Edits to an antibody Fv against a TUDOR domain-containing protein

The target is the hypervirulence associated protein TUDOR domain-containing protein from leotiomyceta.

Target sequence, possibly a single domain: MPLVIPGINNTSGGSSQDDWSHKLMGKTVTEGSSDVNSFAKKDLPETHRIVKPGDAMTMDHNPDRLNIHVDESGTVHNVNYG

Starting Fv, numbered sequentially along each chain: VH: QVQLQESGPGLVAPSQSLSITCTVSGFSPTYYIDNWVRQPPGKGLEWLGMIFLNGYTSYNSALKSRLSISKDNSKSQVFLKMNSLHTDDTARYYCARGESVRADYWGQGTTLTVSS VL: DIVLTQSPASLSASVGETVTITCRASGNINNKLAWYQQKQGKSPQLLVYSASNLVDGVPSRFSGSGSGTQYSLKINSLQPEDFGSYYCQHENGLLRTFGGGTKLEIK

Modelled complex:
């Protein structure tokens, strides 16, 4: 079977974090439907956290939690698990 | 303060590849994006692409097939590679760092001339 | 891709005048627009982000405004150090685009 590699820039091939980066980076999280510039909140993993500027960083670690970091305009600029 | 310095080859022949290194020093914000921008002589600014803190990249749609941006966080370096150079790629190349949707800090730029 | 149309392409004005430069986007960019100043021979410098937020240290005679597809940079009481080129840039999503630029010459 041919392997089709999408244009995702990552160093180690596809991972769950890399897949979510492709879906979320540069978009806003919306209560509505997903489109080219937004991603519907209902389609996020059950275990997730939206991290806003100035939010206190917790020291807890949850390897199953998707952390979605947004800027002041609500635009996603980082995605990681923990 | 954040300081950026571009280093590149200066002169390259057509059809060859460009590699430019941006070295960043000084204090940086916790969150940042690194951008590459070029400016042909006497013309306006053209955005080439960016790399996010987590390594995700995005590129100018017209140039995407020829561009690659990468970084080495341990050396505070960001890299631009452009393949299949044309004389039209002659420009000053800048790296710029900033928070999210803005670029607060710019390097001085480095000139690339593509000529036989 | 979003196209930014900047006007005027060039402009001459006297010290003390007020000037306005406009930037029109081909689609809604949700106020994610920046303004840059580039003096001759120098790197660009950010003036305004998110349409209307003035960067610390930029003189208060600069202001940005607009929404949707229409944006403006206004310079009150023009000073000799304000001449140079001005560029808008959209910042929405994963793509960035600069406007064509406005060259401001002081008489």
């Amino acid at each position: 079977m041919p392997l089709v590699i999408p244009g995702i820039n990552n160093t180690s091939g596809g991972s769950s974090q890399d897949d979510w980066s492709h879906k979320l980076m540069g978009k806003t999280v919306t209560e509505g439907s997903s489109d080219v510039n937004s991603f519907a909140k209902k389609d996020l993993p059950e275990t997730h956290r939206i991290v806003k500027p100035g939010d206190a960083m917790t020291m807890d670690h949850n390897p199953d939690r998707l952390n979605i970091h947004v800027d002041e305009s609500g635009t996603v600029h980082n995605v990681n698990y923990g | 303060q954040v300081q950026l310095q571009e280093s590149g080859p200066g002169l390259v022949a057509p059809s060859q590849s460009l590699s430019i290194t941006c070295t960043v020093s000084g204090f940086s914000p916790t969150y940042y994006i690194d951008n590459w921008v070029r400016q042909p002589p006497g013309k306006g600014l053209e955005w080439l692409g960016m790399i996010f803190l987590n390594g995700y990249t995005s590129y100018n749609s017209a140039l995407k097939s020829r561009l690659s941006i990468s970084k080495d966080n341990s050396k505070s370096q960001v890299f631009l590679k452009m393949n299949s150079l044309h004389t039209d790629d002659t420009a000053r190349y800048y790296c710029a760092r900033g928070e999210s949707v803005r670029a607060d800090y710019w390097g001085q730029g480095t000139t690339l001339t593509v000529s036989s | 891709d979003i196209v930014l149309t900047q006007s005027p392409a060039s402009l001459s004005a006297s010290v003390g005048e007020t000037v306005t430069i406009t930037c029109r986007a081909s689609g809604n960019i949700n106020n994610k627009l920046a303004w840059y100043q580039q003096k001759q021979g120098k790197s660009p410098q950010l003036l305004v982000y998110s349409a209307s937020n003035l960067v610390d240290g930029v003189p208060s005679r600069f202001s940005g405004s607009g929404s949707g597809t229409q944006y403006s940079l206004k310079i009150n009481s023009l000073q000799p150090e304000d001449f140079g080129s001005y560029y808008c840039q959209h910042e929405n999503g994963l793509l960035r685009t600069f406007g064509g630029g406005t060259k401001l010459e002081i008489k």

All structures and effects on binding described here are predicted by computation, and none has been measured in a laboratory.

Variant 1. Heavy-chain Y56R, in CDR-H2, leaves predicted affinity about the same. The original tyrosine lies against target Ser21, His22 and Met25 and hydrogen-bonds to His22. With arginine the Fv adopts a different pose, in which the new side chain forms a salt bridge with target Asp71 and a hydrogen bond with Ser73. One set of contacts seems to be traded for another of similar value, and the starting design remains the parent sequence.

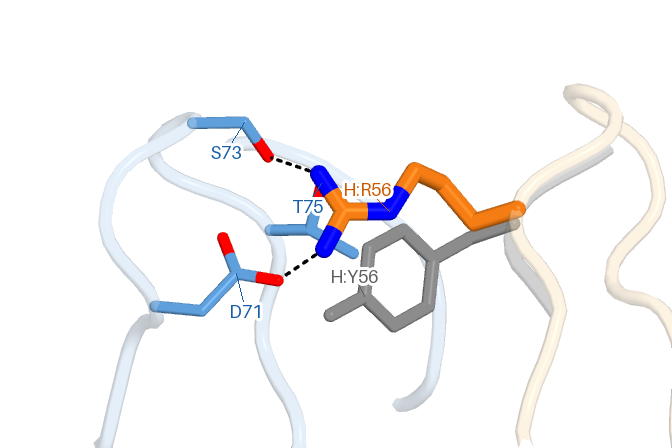
Heavy-chain Y56R with target Asp71, Ser73 and Thr75, the old binder laid onto the new pose, showing the old side chain in gray, the new one in orange and target residues in blue. Each close-up shows one of several predicted models, with close polar atoms joined by dashes; the text goes by what most predictions agree on, which may be fewer bonds.

Variant 2. Heavy-chain Y31M and Y56S, together with light-chain G93Y, are strongly disfavored by the calculation. The heavy-chain edits remove the ring that rests on target His77 from CDR-H1 and the ring that covers target Ser21, His22 and Met25. The light-chain edit adds bulk in CDR-L3, where glycine only grazes target Gly26 and Asn37. The model cannot place this variant reliably, so lost packing and possible crowding cannot be told apart.

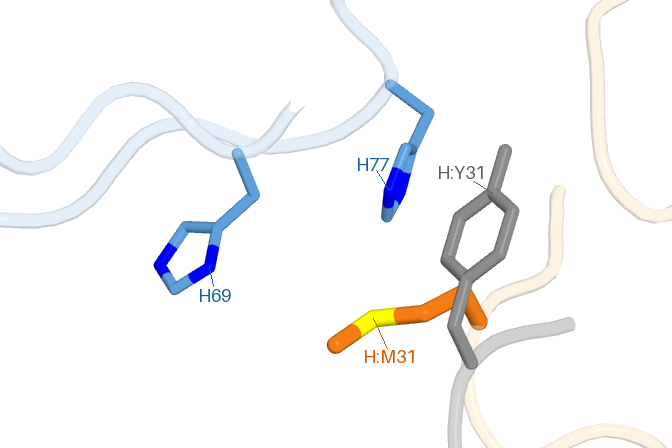
Heavy-chain Y31M with target His69 and His77.

Variant 3. With heavy-chain F52T and G55H and light-chain L94D, the Fv is predicted to bind far worse. In the parent sequence, heavy-chain Phe52 of CDR-H2 contacts target Met25 and His77, light-chain Leu94 of CDR-L3 meets the same methionine, and heavy-chain Gly55 has no steady partner. No dependable pose emerges after the edits. Surrounding a nonpolar methionine with small polar and charged groups is a plausible cause, although no edit is isolated here.

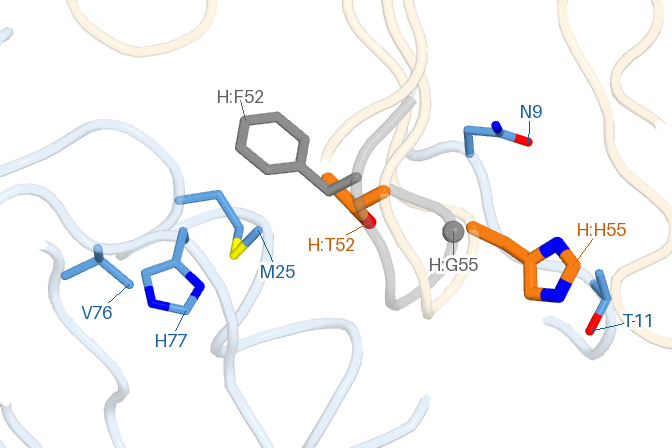
Heavy-chain F52T and G55H, laid onto the earlier design's pose, with target Asn9, Thr11, Met25, Val76 and His77.

Variant 4. Light-chain L94R increases predicted affinity. Where leucine offers only nonpolar contact with target Met25, arginine hydrogen-bonds to the backbone of target His22, Lys23 and Met25. This stretch forms the end of a helix, where free carbonyl oxygens generally suit a positively charged donor, and that benefit appears to outweigh the nearby positive charge of target Lys27. Elsewhere, light-chain Asn92 gains a hydrogen bond to target Asn37, while heavy-chain Tyr56 loses its contact with target Ser21 and its hydrogen bond to His22. This variant becomes the parent sequence.

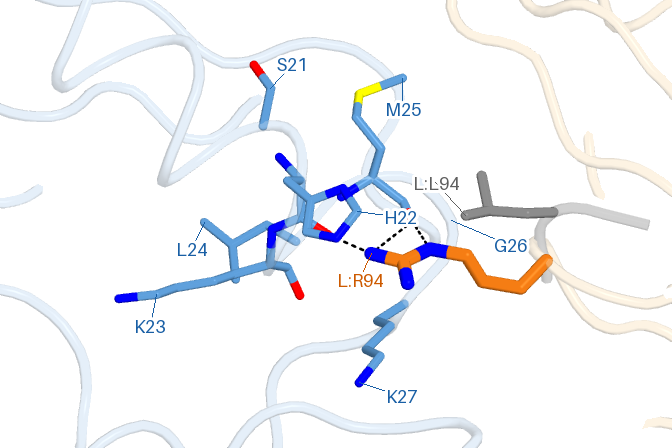
Light-chain L94R with the target segment from Ser21 to Lys27.

Variant 5. When heavy-chain Y56R is combined with light-chain G93A and R94Y, the modelled interaction gets much weaker. In the parent sequence, heavy-chain Tyr56 touches target Met25, light-chain Gly93 shares a backbone-to-backbone hydrogen bond with target Gly26, and light-chain Arg94 engages the helix end. Tyrosine cannot reproduce the charged, branched donor group of arginine, and alanine may restrict the shape of the loop. These remain inferences, since the variant has no reliable pose, and the edits are dropped.

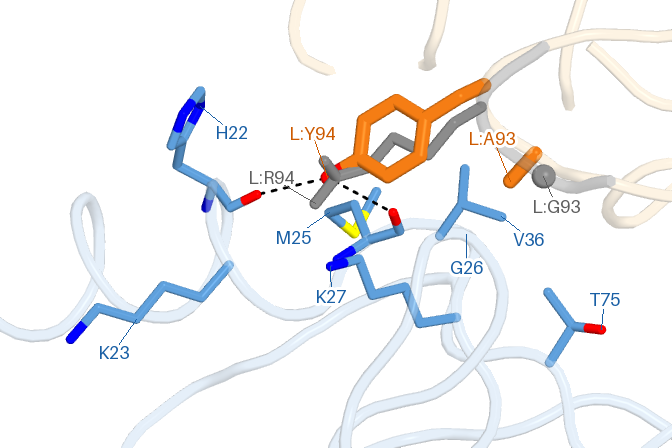
Light-chain R94Y and G93A with target residues including His22, Lys23, Met25, Gly26 and Lys27.

Variant 6. Heavy-chain Y56R alone, now on the parent sequence carrying light-chain Arg94, is far less likely to bind, by the model. The ring against target Met25 is removed, and no convincing arrangement of the complex is found. The same edit is neutral in variant 1, where the Fv changes pose. That alternative pose may be incompatible with the contacts of light-chain Arg94, which illustrates how an edit's effect can depend on the rest of the sequence.

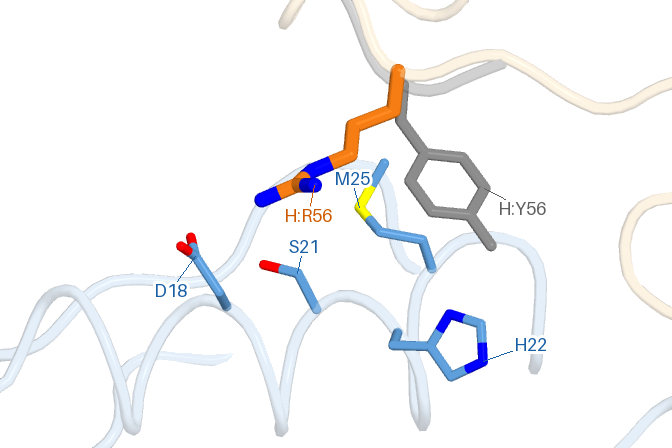
Heavy-chain Y56R, laid onto the earlier design's pose, with target Asp18, Ser21, His22 and Met25.

Variant 7. Predicted affinity decreases with heavy-chain N54L in CDR-H2. Asparagine hydrogen-bonds to Asn78 on a target strand. Leucine is of similar size and still touches that residue, but its side chain can neither donate nor accept a hydrogen bond. Nonpolar contact seems a poor replacement beside this polar partner, and the asparagine is kept.

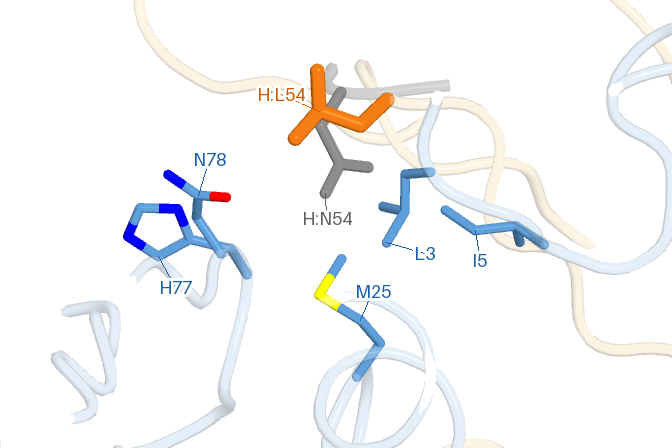
Heavy-chain N54L with target Leu3, Ile5, Met25, His77 and Asn78.

Variant 8. Heavy-chain F52N is strongly disfavored by the calculation. Phenylalanine spans target Met25, Gly26 and His77, linking two segments that are distant in sequence. Asparagine is shorter and polar, and probably cannot cover the same surface. The model finds no trustworthy placement for the variant, and the parent sequence stands.

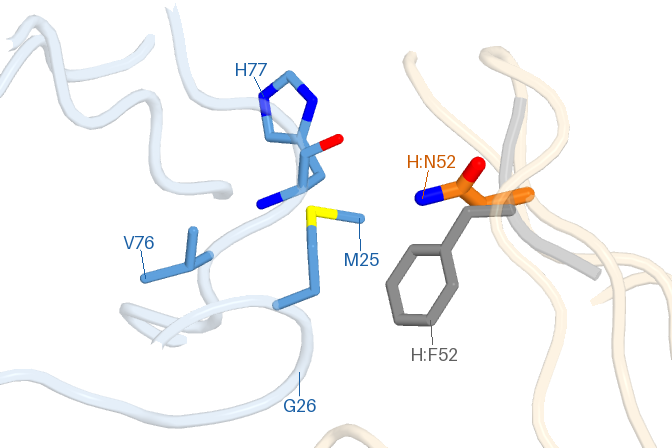
Heavy-chain F52N, laid onto the earlier design's pose, with target Met25, Gly26, Val76 and His77.

Variant 9. An Fv carrying heavy-chain Y56F and R102K and light-chain N92L is predicted to bind better. Heavy-chain Phe56 keeps the ring against target Met25 and sheds a hydroxyl that no longer bonds to the target. In CDR-H3, heavy-chain Lys102 forms a salt bridge with target Glu72, whereas arginine has no persistent contact. Light-chain Leu92 exchanges the hydrogen bond to target Asn37 for packing against it, and heavy-chain Ile33 comes into contact with target His77. The gain cannot be assigned to a single edit, and all three pass into the parent sequence.

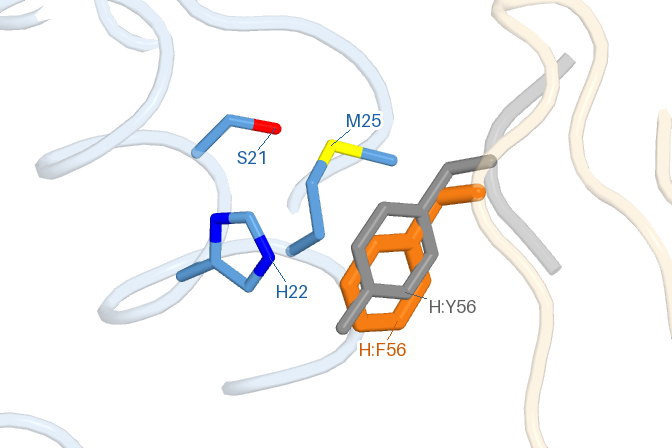
Heavy-chain Y56F with target Ser21, His22 and Met25.

Variant 10. The modelled interaction gets weaker with heavy-chain K102N. The short, neutral asparagine loses the salt bridge to target Glu72 and finds no other steady partner. Heavy-chain Val101 gains contact with target Thr75, while heavy-chain Ile33 parts from target His77. The result suggests that the charge and reach of lysine are useful in this parent sequence, which retains it.

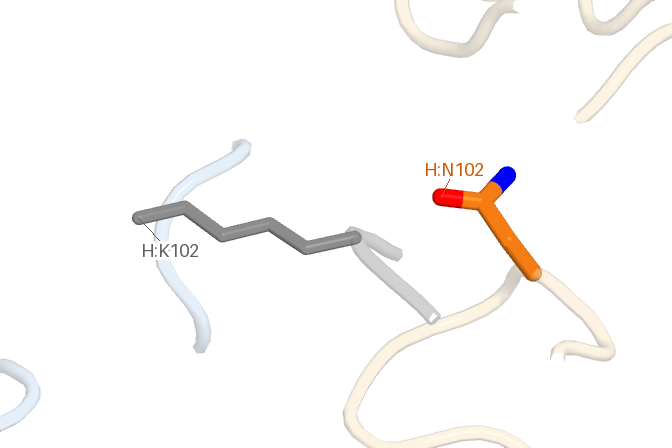
Heavy-chain K102N, the old binder laid onto the new pose, with no target residue near enough to be drawn.

Variant 11. Heavy-chain Y32V and S100E with light-chain R94H sharply decrease predicted affinity. Light-chain Arg94 bonds to the backbone of target His22 and Met25 and lies along Gly26 and Lys27, but the shorter histidine only brushes His22 and Met25. Heavy-chain Val32 meets target His77 more fully than tyrosine does. Heavy-chain Glu100 loses the serine's faint contact with target Glu72, perhaps through charge repulsion. The pose shifts, taking heavy-chain Phe52 off target Gly26 and His77, and heavy-chain Ile33 off that histidine too. New contacts, between heavy-chain Phe56 and target Ser21 and between light-chain Lys32 and target Thr75, apparently do not compensate. The share of each edit is unresolved, and none is kept.

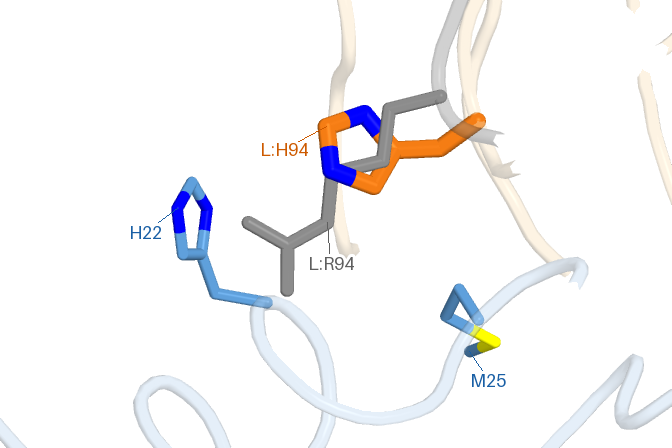
Light-chain R94H with target His22 and Met25, the old binder laid onto the new pose.

Variant 12. Heavy-chain F52L makes the Fv far less likely to bind, by the model. Leucine preserves nonpolar character at the position facing target Met25, Gly26 and His77, yet the complex has no well-defined pose. Taken with the threonine and asparagine variants, this suggests that hydrophobicity alone is insufficient and that the broad, flat ring matters.

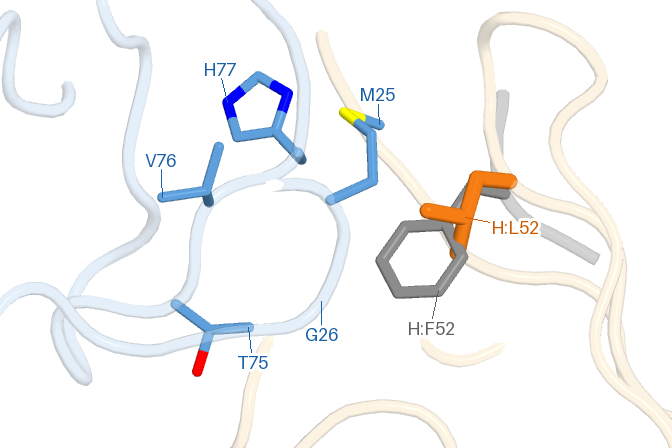
Heavy-chain F52L with target Met25, Gly26, Thr75, Val76 and His77.

Variant 13. The calculation strongly disfavors the combination of heavy-chain N54L, F56S and K102H. In the parent sequence, heavy-chain Asn54 and Phe56 both lean on target Met25, and heavy-chain Lys102 pairs with target Glu72. Serine offers much less surface than phenylalanine, and histidine is mostly uncharged at neutral pH. Several losses may add up, but the variant gives no reliable structure in which to check this.

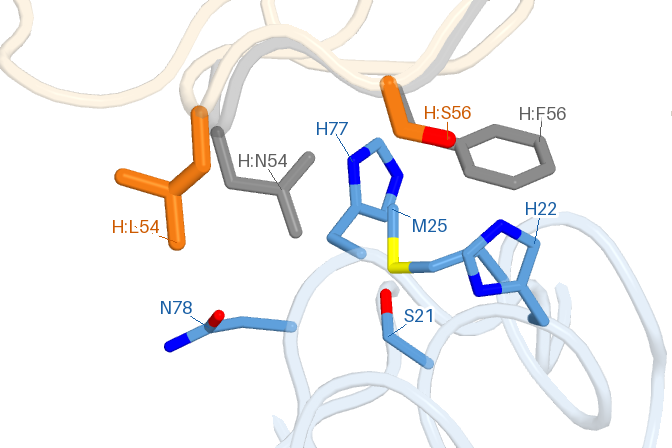
Heavy-chain N54L and F56S, laid onto the earlier design's pose, with target Ser21, His22, Met25, His77 and Asn78.

Variant 14. With light-chain E91S in CDR-L3, the modelled interaction gets stronger. Neither glutamate nor serine makes steady contact with the target, so the effect appears indirect. The pose shifts, and heavy-chain Ser100 gains hydrogen bonds to target Asp71, Ser73 and Thr75, while heavy-chain Ile33 loses contact with target His77. Removing a larger, negatively charged side chain may let CDR-H3 settle against this acidic turn. The variant becomes the parent sequence.

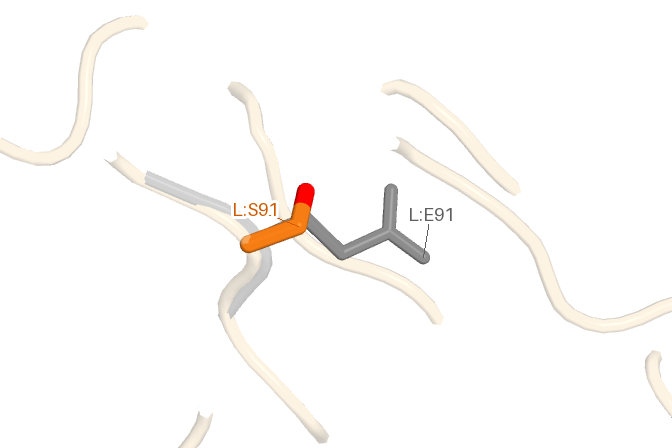
Light-chain E91S, the old binder laid onto the new pose, with no target residue close enough to appear.

Variant 15. Light-chain K32Y, in CDR-L1, is predicted to bind worse. Lysine hydrogen-bonds to target Thr75, whereas tyrosine bonds to the backbone of target Ser73 in a shifted pose. A flexible, positive side chain may suit the neighborhood of target Asp71 and Glu72 better than a rigid ring, although the exchange of hydrogen bonds does not itself explain the decline. The lysine stays.

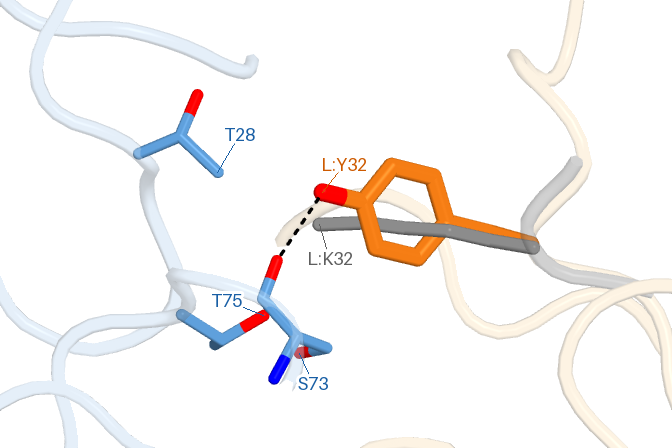
Light-chain K32Y with target Thr28, Ser73 and Thr75.

The best design overall is variant 14, which carries heavy-chain Y56F and R102K and light-chain E91S, N92L and L94R. It is predicted to bind far better than the starting design, and its interface is modelled with confidence.

Final sequence: VH: QVQLQESGPGLVAPSQSLSITCTVSGFSPTYYIDNWVRQPPGKGLEWLGMIFLNGFTSYNSALKSRLSISKDNSKSQVFLKMNSLHTDDTARYYCARGESVKADYWGQGTTLTVSS VL: DIVLTQSPASLSASVGETVTITCRASGNINNKLAWYQQKQGKSPQLLVYSASNLVDGVPSRFSGSGSGTQYSLKINSLQPEDFGSYYCQHSLGRLRTFGGGTKLEIK

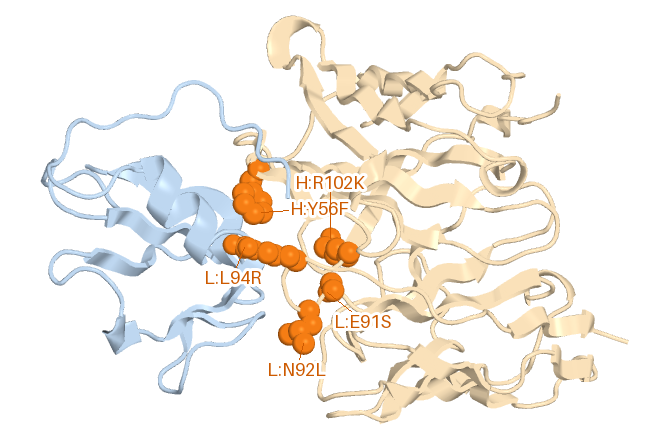
The whole final complex, with the target in pale blue, the binder in pale orange and the side chains that differ from the start as orange spheres.

The predictions favor a binder that covers target Met25 and His77 with aromatic rings. Heavy-chain Phe52 reaches both, supported by heavy-chain Phe56 on the methionine and heavy-chain Tyr31 on the histidine. Around this center they favor side chains that form hydrogen bonds: light-chain Arg94 for the target backbone at His22 and Met25, heavy-chain Asn54 for target Asn78, heavy-chain Ser100 for target Asp71, Ser73 and Thr75, and light-chain Lys32 for target Thr75. A small, neutral serine is preferred to glutamate at light-chain position 91. Lysine is preferred to asparagine at heavy-chain position 102, although its salt bridge is not among the final design's main contacts. Light-chain Leu92 fits against target Asn37, but its separate value is untested.

The calculations argue against replacing the ring at heavy-chain position 52, even with leucine, and against arginine at heavy-chain position 56 once light-chain Arg94 is present. They also disfavor leucine at heavy-chain position 54 and tyrosine at light-chain position 32. Variants that remove light-chain Arg94 or introduce an acidic residue at the interface are predicted to bind far worse, though that evidence comes only from combined edits.